Client: The target is a blue (type 1) copper domain-containing protein from Candidatus Manganitrophaceae bacterium, or possibly one domain of it.

Target sequence: MTYLEKRFKKPQMIIGLLACVAFSSCDLFPDPQSTKISIQPDSTYLEDAAFSPNPTIVHFGGTVVWKNNDKVIHSIVGDAKSGVCAFKSDEINQGRTYKKTFLKRTTCNYYCGVHGKTMRGKIIVR

Starting minibinder: MSEEDIELNVQFALRLVAKTGSFDEAMKRYRRILAGGTVDGEDEDAFAGVPLNAEQREMYEAARRRMEAIRAALQ

Folding the sequences together gives this model.
């Protein structure tokens, strides 16, 4: 008996999983909502107010969209050396965006890679 | 790496199967999202060659093994 046979002891559970992934009937898996963060106008020295909302709460699997509403270039850098919080965007020109989908429940601090920690934010993934 | 986190990632990858109609395409997109991409897949080429770090690879392999078992059960 394989590990999988022990874990999925009844055909009814396997049949239920198969029905869920059927193309036309998989409405048990709705797409997660996206959450927008504004990089605020004149934000270079606004510290915890540079990114709005802050903190930002998202659910697992959700996508965060940072939009640069300031006139100068910014970037988004996660304040971690490794793991899910070690993200880093390219430079974000005025009116452009950076997106990230979060696949781990955690809390990530971040800052602007252009201006440093005079611009700080926090993502809470639950 | 908790069992609950693996289950959440498997459920997310199953949503990608539903979107794409393909286990192979879903797993490619899932890997790219782990590497920094997004669910819509418009940036797939930008993340196709980005290596996974150790934590990302561990989650990817755990999710992949379960996805292969589910795929096999669909025979």
């Amino acid at each position: 008996m394989t590990y999988l046979e022990k874990r999925f002891k009844k055909p009814q559970m396997i049949i239920g999983l198969l029905a869920c992934v059927a193309f036309s009937s998989c409405d048990l898996f709705p797409d997660p909502q996206s959450t927008k963060i504004s990089i605020q106008p004149d934000s270079t020295y606004l510290e915890d107010a540079a990114f709005s909302p802050n903190p930002t709460i998202v659910h697992f699997g959700g996508t965060v969209v940072w939009k640069n509403n300031d006139k100068v270039i910014h970037s988004i850098v996660g304040d971690a050396k490794s793991g899910v919080c070690a993200f880093k965007s390219d430079e974000i020109n005025q009116g452009r965006t950076y997106k990230k989908t979060f696949l781990k429940r955690t809390t990530c601090n971040y800052y602007c890679g252009v201006h440093g920690k005079t611009m700080r934010g926090k993502i809470i993934v639950r | 790496m908790s069992e609950e986190d693996i289950e959440l990632n498997v459920q997310f990858a199953l949503r990608l199967v539903a979107k794409t109609g393909s286990f192979d395409e879903a797993m490619k997109r899932y890997r790219r999202i782990l590497a920094g991409g997004t669910v819509d897949g418009e940036d797939e080429d930008a993340f196709a060659g980005v290596p996974l770090n150790a934590e990302q690879r561990e989650m990817y392999e755990a999710a992949r093994r379960r996805m292969e078992a589910i795929r096999a059960a669909l025979q």

Consultant: All the structures and binding effects here are computed, not measured.

Client: What does Glu3Ser do in the binder's first helix?

Consultant: It leaves predicted binding about the same. Glu3 forms a salt bridge with target Arg7, while serine finds no lasting partner. The binder also shifts, separating its Arg66 from the like-charged Arg7. Less repulsion may offset the lost attraction, or neither may matter much. The starting design remains the running best.

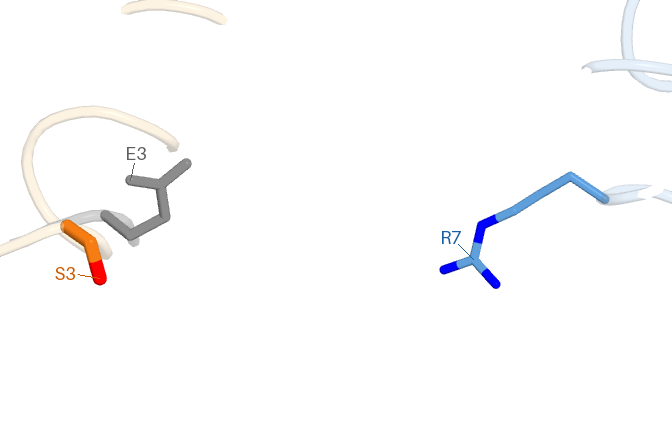
Glu3Ser is shown near target Arg7, with the old side chain gray, the new one orange and target residues blue. Each close-up shows one of several predicted models, with close polar atoms joined by dashes; the text follows the consensus of the predictions, so the two can differ.

Client: What about Arg66Gln with Ala73Met, both in the third helix?

Consultant: That design falls far behind in the prediction. Glutamine removes a positive charge near target Arg7, and methionine adds bulk where Ala73 has no regular target contact. The model cannot place this binder reliably, so contacts offer no explanation, and neither replacement can be singled out. Both are dropped.

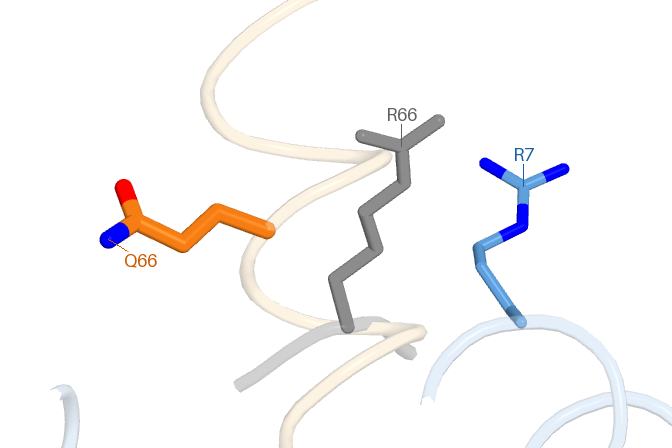
Arg66Gln is overlaid on the earlier design's pose, beside target Arg7.

Client: And Ala69Val, in the same helix?

Consultant: The model finds it about as likely to bind as the running best. Ala69 has no stable contact with the target, whereas the larger valine reaches target Tyr3. A nonpolar group suits an aromatic neighbor, but this contact brings no evident gain, so alanine stays.

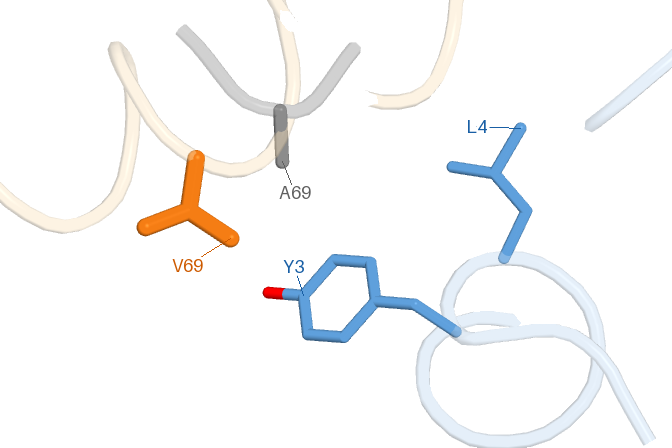
Ala69Val appears with target Tyr3 and Leu4.

Client: How does Thr38Ile fare, in the loop after the second helix?

Consultant: It comes out ahead in the prediction and becomes the running best. Thr38 rests against Lys99, in a target strand, while Ile38 makes a backbone-to-backbone hydrogen bond with that residue. The binder repositions, and its Leu74 leaves target Leu18. Isoleucine's side chain cannot hydrogen-bond, so it presumably helps indirectly, by settling the loop against the strand.

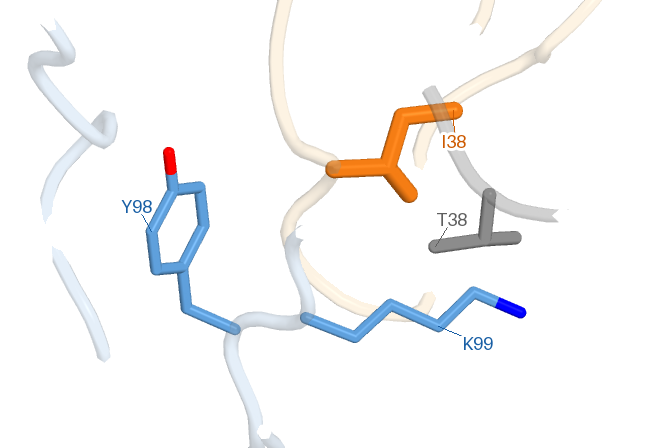
Thr38Ile is seen with target Tyr98 and Lys99, the old binder laid onto the new pose.

Client: Further along that loop, what happens with Asp40Trp?

Consultant: It is predicted to weaken binding. In the running best, Asp40 lies against target Arg96, forms a salt bridge with it, and hydrogen-bonds to both the backbone and side chain of target Thr97. Tryptophan gives all that up and only grazes target Asp31. The binder moves and its Leu74 regains target Leu18, apparently too little compensation. A small acidic residue seems better suited to this polar site, and Asp40 is retained.

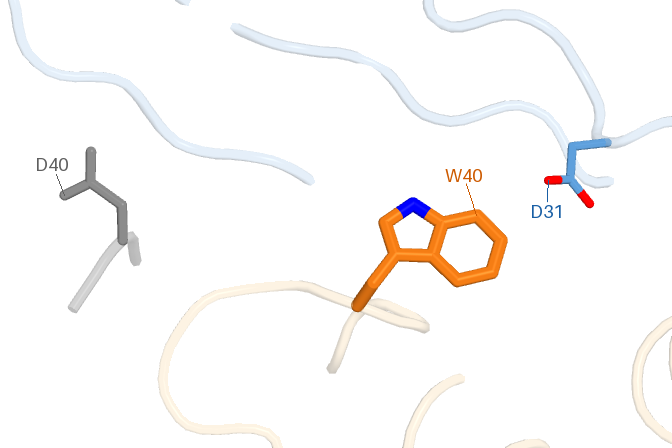
Asp40Trp is drawn near target Asp31, with the old binder superimposed on the new pose.

Client: Suppose the loop takes Glu42Gln and Asn53Ala together?

Consultant: By the model, that design is far less likely to bind. Glu42 sits near the like-charged target Asp90, and Asn53 hydrogen-bonds to the backbone of target Gly83. Glutamine removes the charge, and alanine lacks the amide for that bond. Losing the bond could matter, but with paired replacements and no trustworthy arrangement of the complex, the cause stays open. Neither is kept.

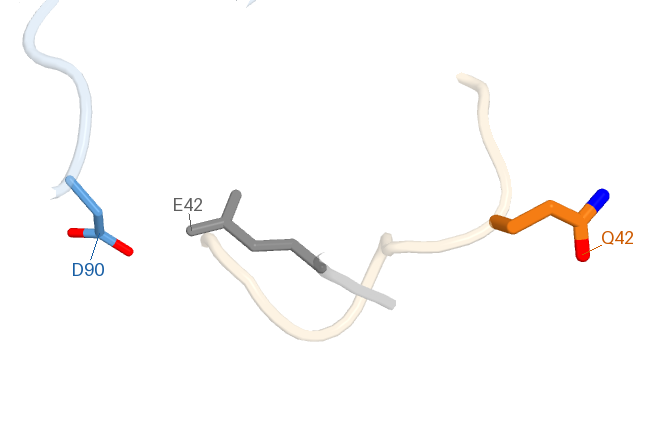
Glu42Gln is placed on the earlier design's pose, next to target Asp90.

Client: What is the effect of Leu8Pro in the first helix?

Consultant: The design comes out behind in the prediction. Leu8 nestles against target Phe60 and Arg105, but proline reaches only Phe60. Binder Glu4 and Asp5 also lose their salt bridges to Arg105. Elsewhere, binder Asn53, Glu55 and Met59 gain contacts with target Gly83, Val84 and Leu103, respectively. Proline lacks the backbone hydrogen a helix needs, so it may distort the stretch facing Arg105. Leucine stays.

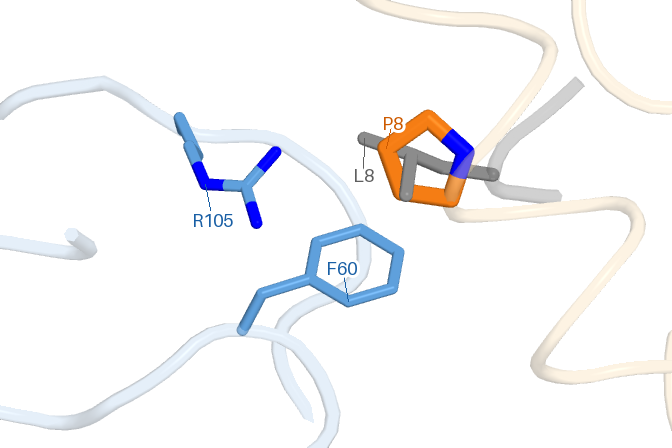
Leu8Pro is shown with target Phe60 and Arg105.

Client: Back in the loop, what about Val39Ala?

Consultant: This replacement is predicted to strengthen binding, and it joins Ile38 in the running best. Val39 presses against target Asp90 and Tyr98, while alanine just brushes target Thr97 and Tyr98. Less contact would not explain a gain by itself. Perhaps the smaller side chain lets the loop lie more comfortably along the strand, or avoids crowding a charged aspartate with nonpolar atoms.

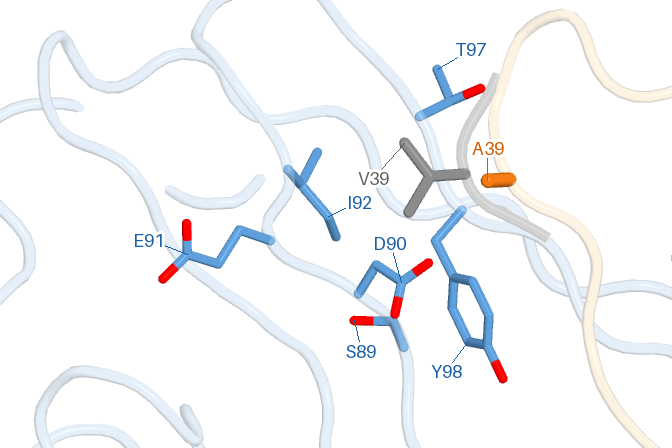
Val39Ala appears among target residues including Asp90, Thr97 and Tyr98.

Client: How about Leu14Ile in the first helix with Leu34Phe in the second?

Consultant: Together they put the design far behind in the prediction. Leu14 only skims target Phe23, whereas isoleucine meets target Phe8, Leu17 and Phe29. Position 34 touches target Leu103 with either side chain. The binder shifts, bringing its Glu55 against target Lys104 and breaking the salt bridge from its Asp40 to target Arg96. That loss may outweigh the added hydrophobic contact, though which replacement is responsible is unknown. Both are discarded.

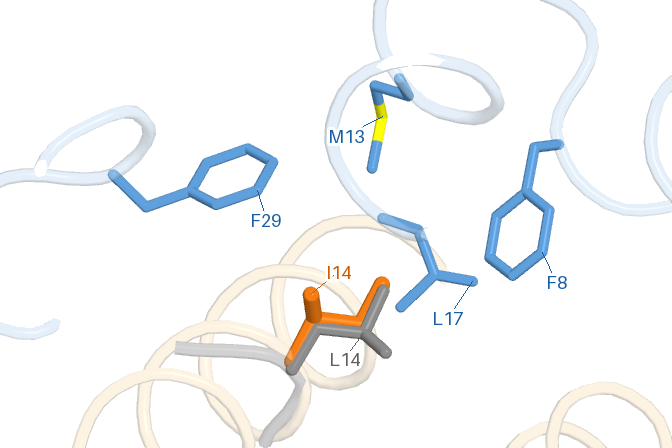
Leu14Ile is drawn with target Phe8, Met13, Leu17 and Phe29, the old binder laid onto the new pose.

Client: And Arg15Phe in the first helix with Ile33Leu in the second?

Consultant: The model rates this design more likely to bind, making it the running best. Arg15 has only a glancing contact with target Pro30, while phenylalanine lies against target Phe29. As the binder adjusts, its Phe12 reaches Phe29 too. Leu33 keeps isoleucine's contact with target Thr101 but loses the one with Leu103. Gathering aromatic rings around Phe29 is a plausible benefit, although this design cannot separate the two replacements.

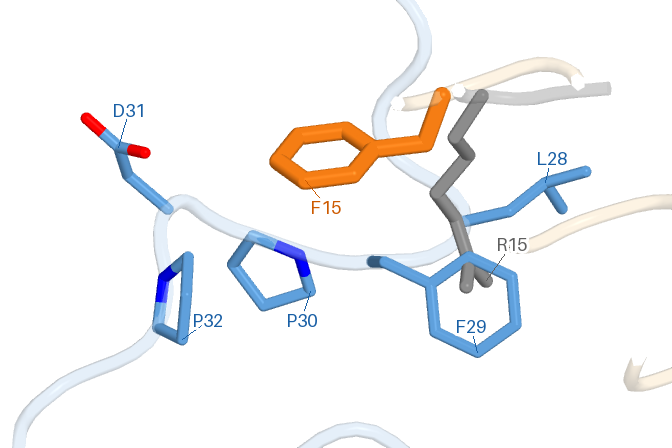
Arg15Phe is shown beside the target stretch from Leu28 to Pro32, including Phe29.

Client: What if the first helix now takes Asn9Ser and Phe15Arg?

Consultant: Predicted binding hardly changes. Asn9 hydrogen-bonds to the backbone of target Leu103, while the shorter serine only lightly meets Leu103 and Phe60. Arg15 lies against target Phe29, as phenylalanine does. The binder moves, its Gln11 leaves Phe29, and its Asn53, Glu55 and Met59 pick up contacts at target Gly83 and Val84. These may balance the losses. Position 15 apparently need not be aromatic, which cautions against crediting Phe15 alone for the previous gain. The running best keeps Asn9 and Phe15.

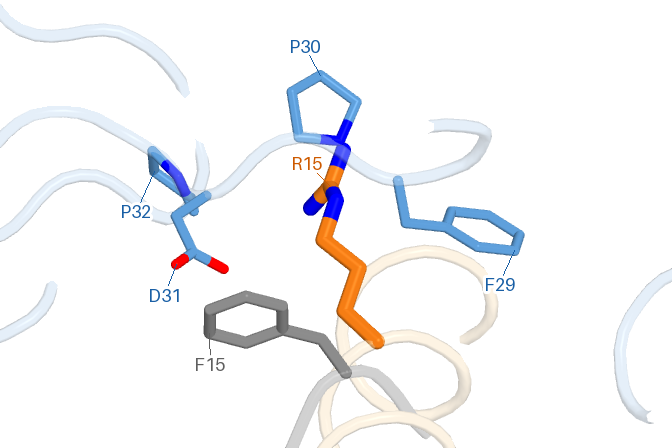
Phe15Arg appears with target Phe29, Pro30, Asp31 and Pro32.

Client: What does Ile38Ala do in the loop?

Consultant: It makes the design less likely to bind, by the model. Alanine still touches target Lys99 but lacks Ile38's backbone hydrogen bond to it, and binder Phe12 loses target Thr101. Threonine also lacks that bond in the starting design, suggesting that a larger nonpolar side chain helps hold the backbone in place. Ile38 is retained.

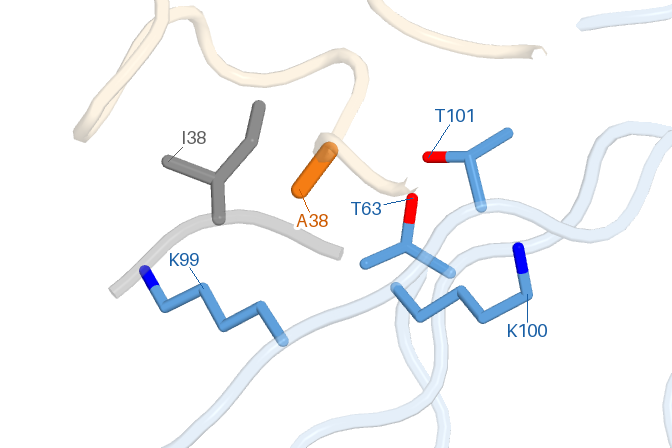
Ile38Ala is seen with target Thr63, Lys99, Lys100 and Thr101, the old binder superimposed on the new pose.

Client: And Leu8Met, in the first helix?

Consultant: It comes out level with the running best in the prediction. Methionine preserves leucine's contacts with target Phe60 and Arg105, though binder Leu14 loses target Leu17. Unlike proline, both side chains are long and comfortable in a helix, which probably explains the tolerance. Leu8 stays.

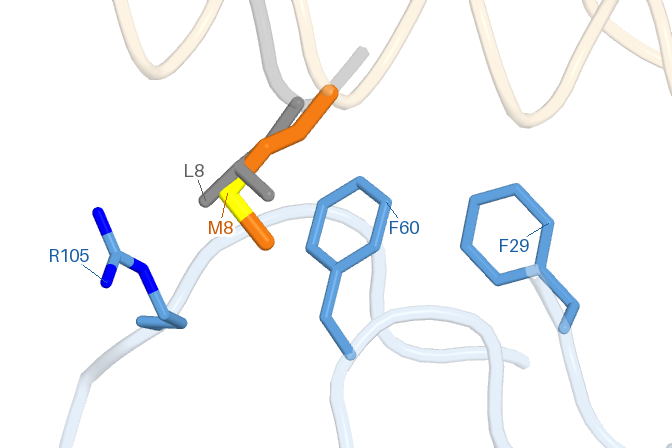
Leu8Met is drawn with target Phe29, Phe60 and Arg105.

Client: What about Leu74Met, at the end of the third helix?

Consultant: The prediction is essentially unchanged. Leu74 leans on Leu18 in a target helix, while the more flexible methionine holds no consistent contact. This hydrophobic pairing therefore seems to contribute little. The replacement is not carried forward.

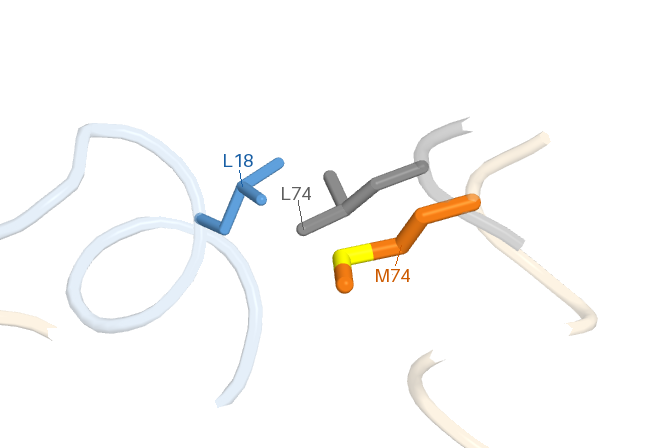
Leu74Met is shown near target Leu18.

Client: How does Ala39Tyr fare in the loop?

Consultant: Tyrosine is predicted to weaken binding. Instead of alanine's light touch on target Thr97 and Tyr98, it meets target Pro32 and makes hydrogen bonds involving backbone with target Thr63 and Thr101. The binder reorients, bringing its Val10 to target Phe8 and its Gln11 to target Met13 and Leu17. Meanwhile, binder Asn9 and Tyr30 lose target Leu103, and binder Phe12 loses Thr101. The ring may be too bulky for the earlier arrangement, consistent with alanine also outdoing valine. Ala39 remains.

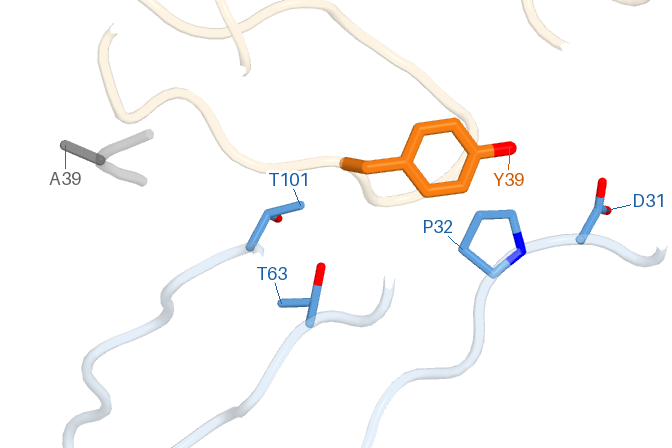
Ala39Tyr appears with target Asp31, Pro32, Thr63 and Thr101, the old binder laid onto the new pose.

Client: What happens with Gln11Phe in the first helix?

Consultant: That design is much less likely to bind, by the model. Gln11 rests against target Phe29, so another ring might seem a natural partner, yet no dependable placement of the binder emerges. Crowding beside binder Phe12 and Phe15 is conceivable, but there are no reliable contacts to confirm it. Gln11 stays.

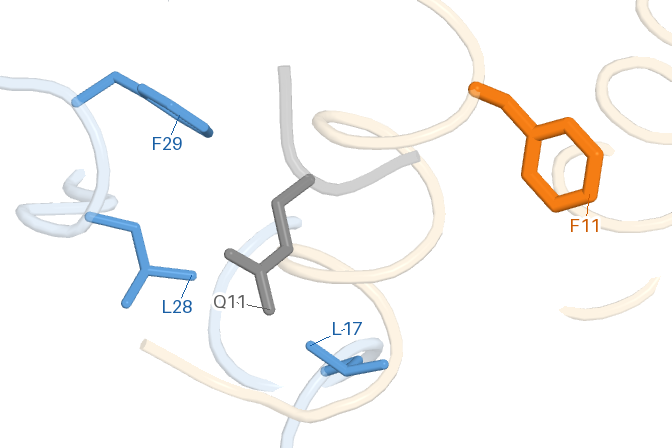
Gln11Phe is overlaid on the earlier design's pose, with target Leu17, Leu28 and Phe29.

Client: Which design is best overall?

Consultant: The one carrying Arg15Phe, Ile33Leu, Thr38Ile and Val39Ala. It comes out far ahead of the start in the prediction, and its interface is modelled with confidence.

Final sequence: MSEEDIELNVQFALFLVAKTGSFDEAMKRYRRLLAGGIADGEDEDAFAGVPLNAEQREMYEAARRRMEAIRAALQ

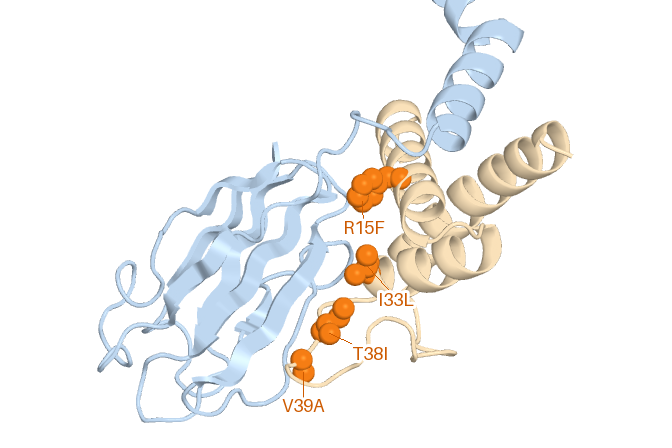
The whole final complex has the target in pale blue, the binder in pale orange and the side chains that differ from the start as orange spheres.

Client: What does this target want from a binder?

Consultant: The predictions favor a loop fitted along the target strand from Arg96 to Lys99. That means nonpolar isoleucine at binder position 38, small alanine at 39, and aspartate at 40 to pair with target Arg96 and Thr97.

They also favor a largely hydrophobic helical face. Leucine or methionine at binder position 8 meets target Phe60 and Arg105. Binder Gln11, Phe12 and Phe15 surround target Phe29, though arginine seems acceptable at 15, and binder Phe12, Tyr30, Leu33 and Leu34 cover target Thr101 and Leu103. Binder Glu4, Lys19 and Glu55 add salt bridges to target Arg105, Asp31 and Lys104, respectively, although these are not tested individually.

The predictions argue against proline at binder position 8, phenylalanine at 11, alanine at 38 and large rings at 39 or 40. The paired replacements at 66 and 73, 42 and 53, and 14 and 34 are also disfavored. Extra contact alone is a poor guide, especially when it comes at the expense of the loop's hold on the strand or the contacts around target Leu103.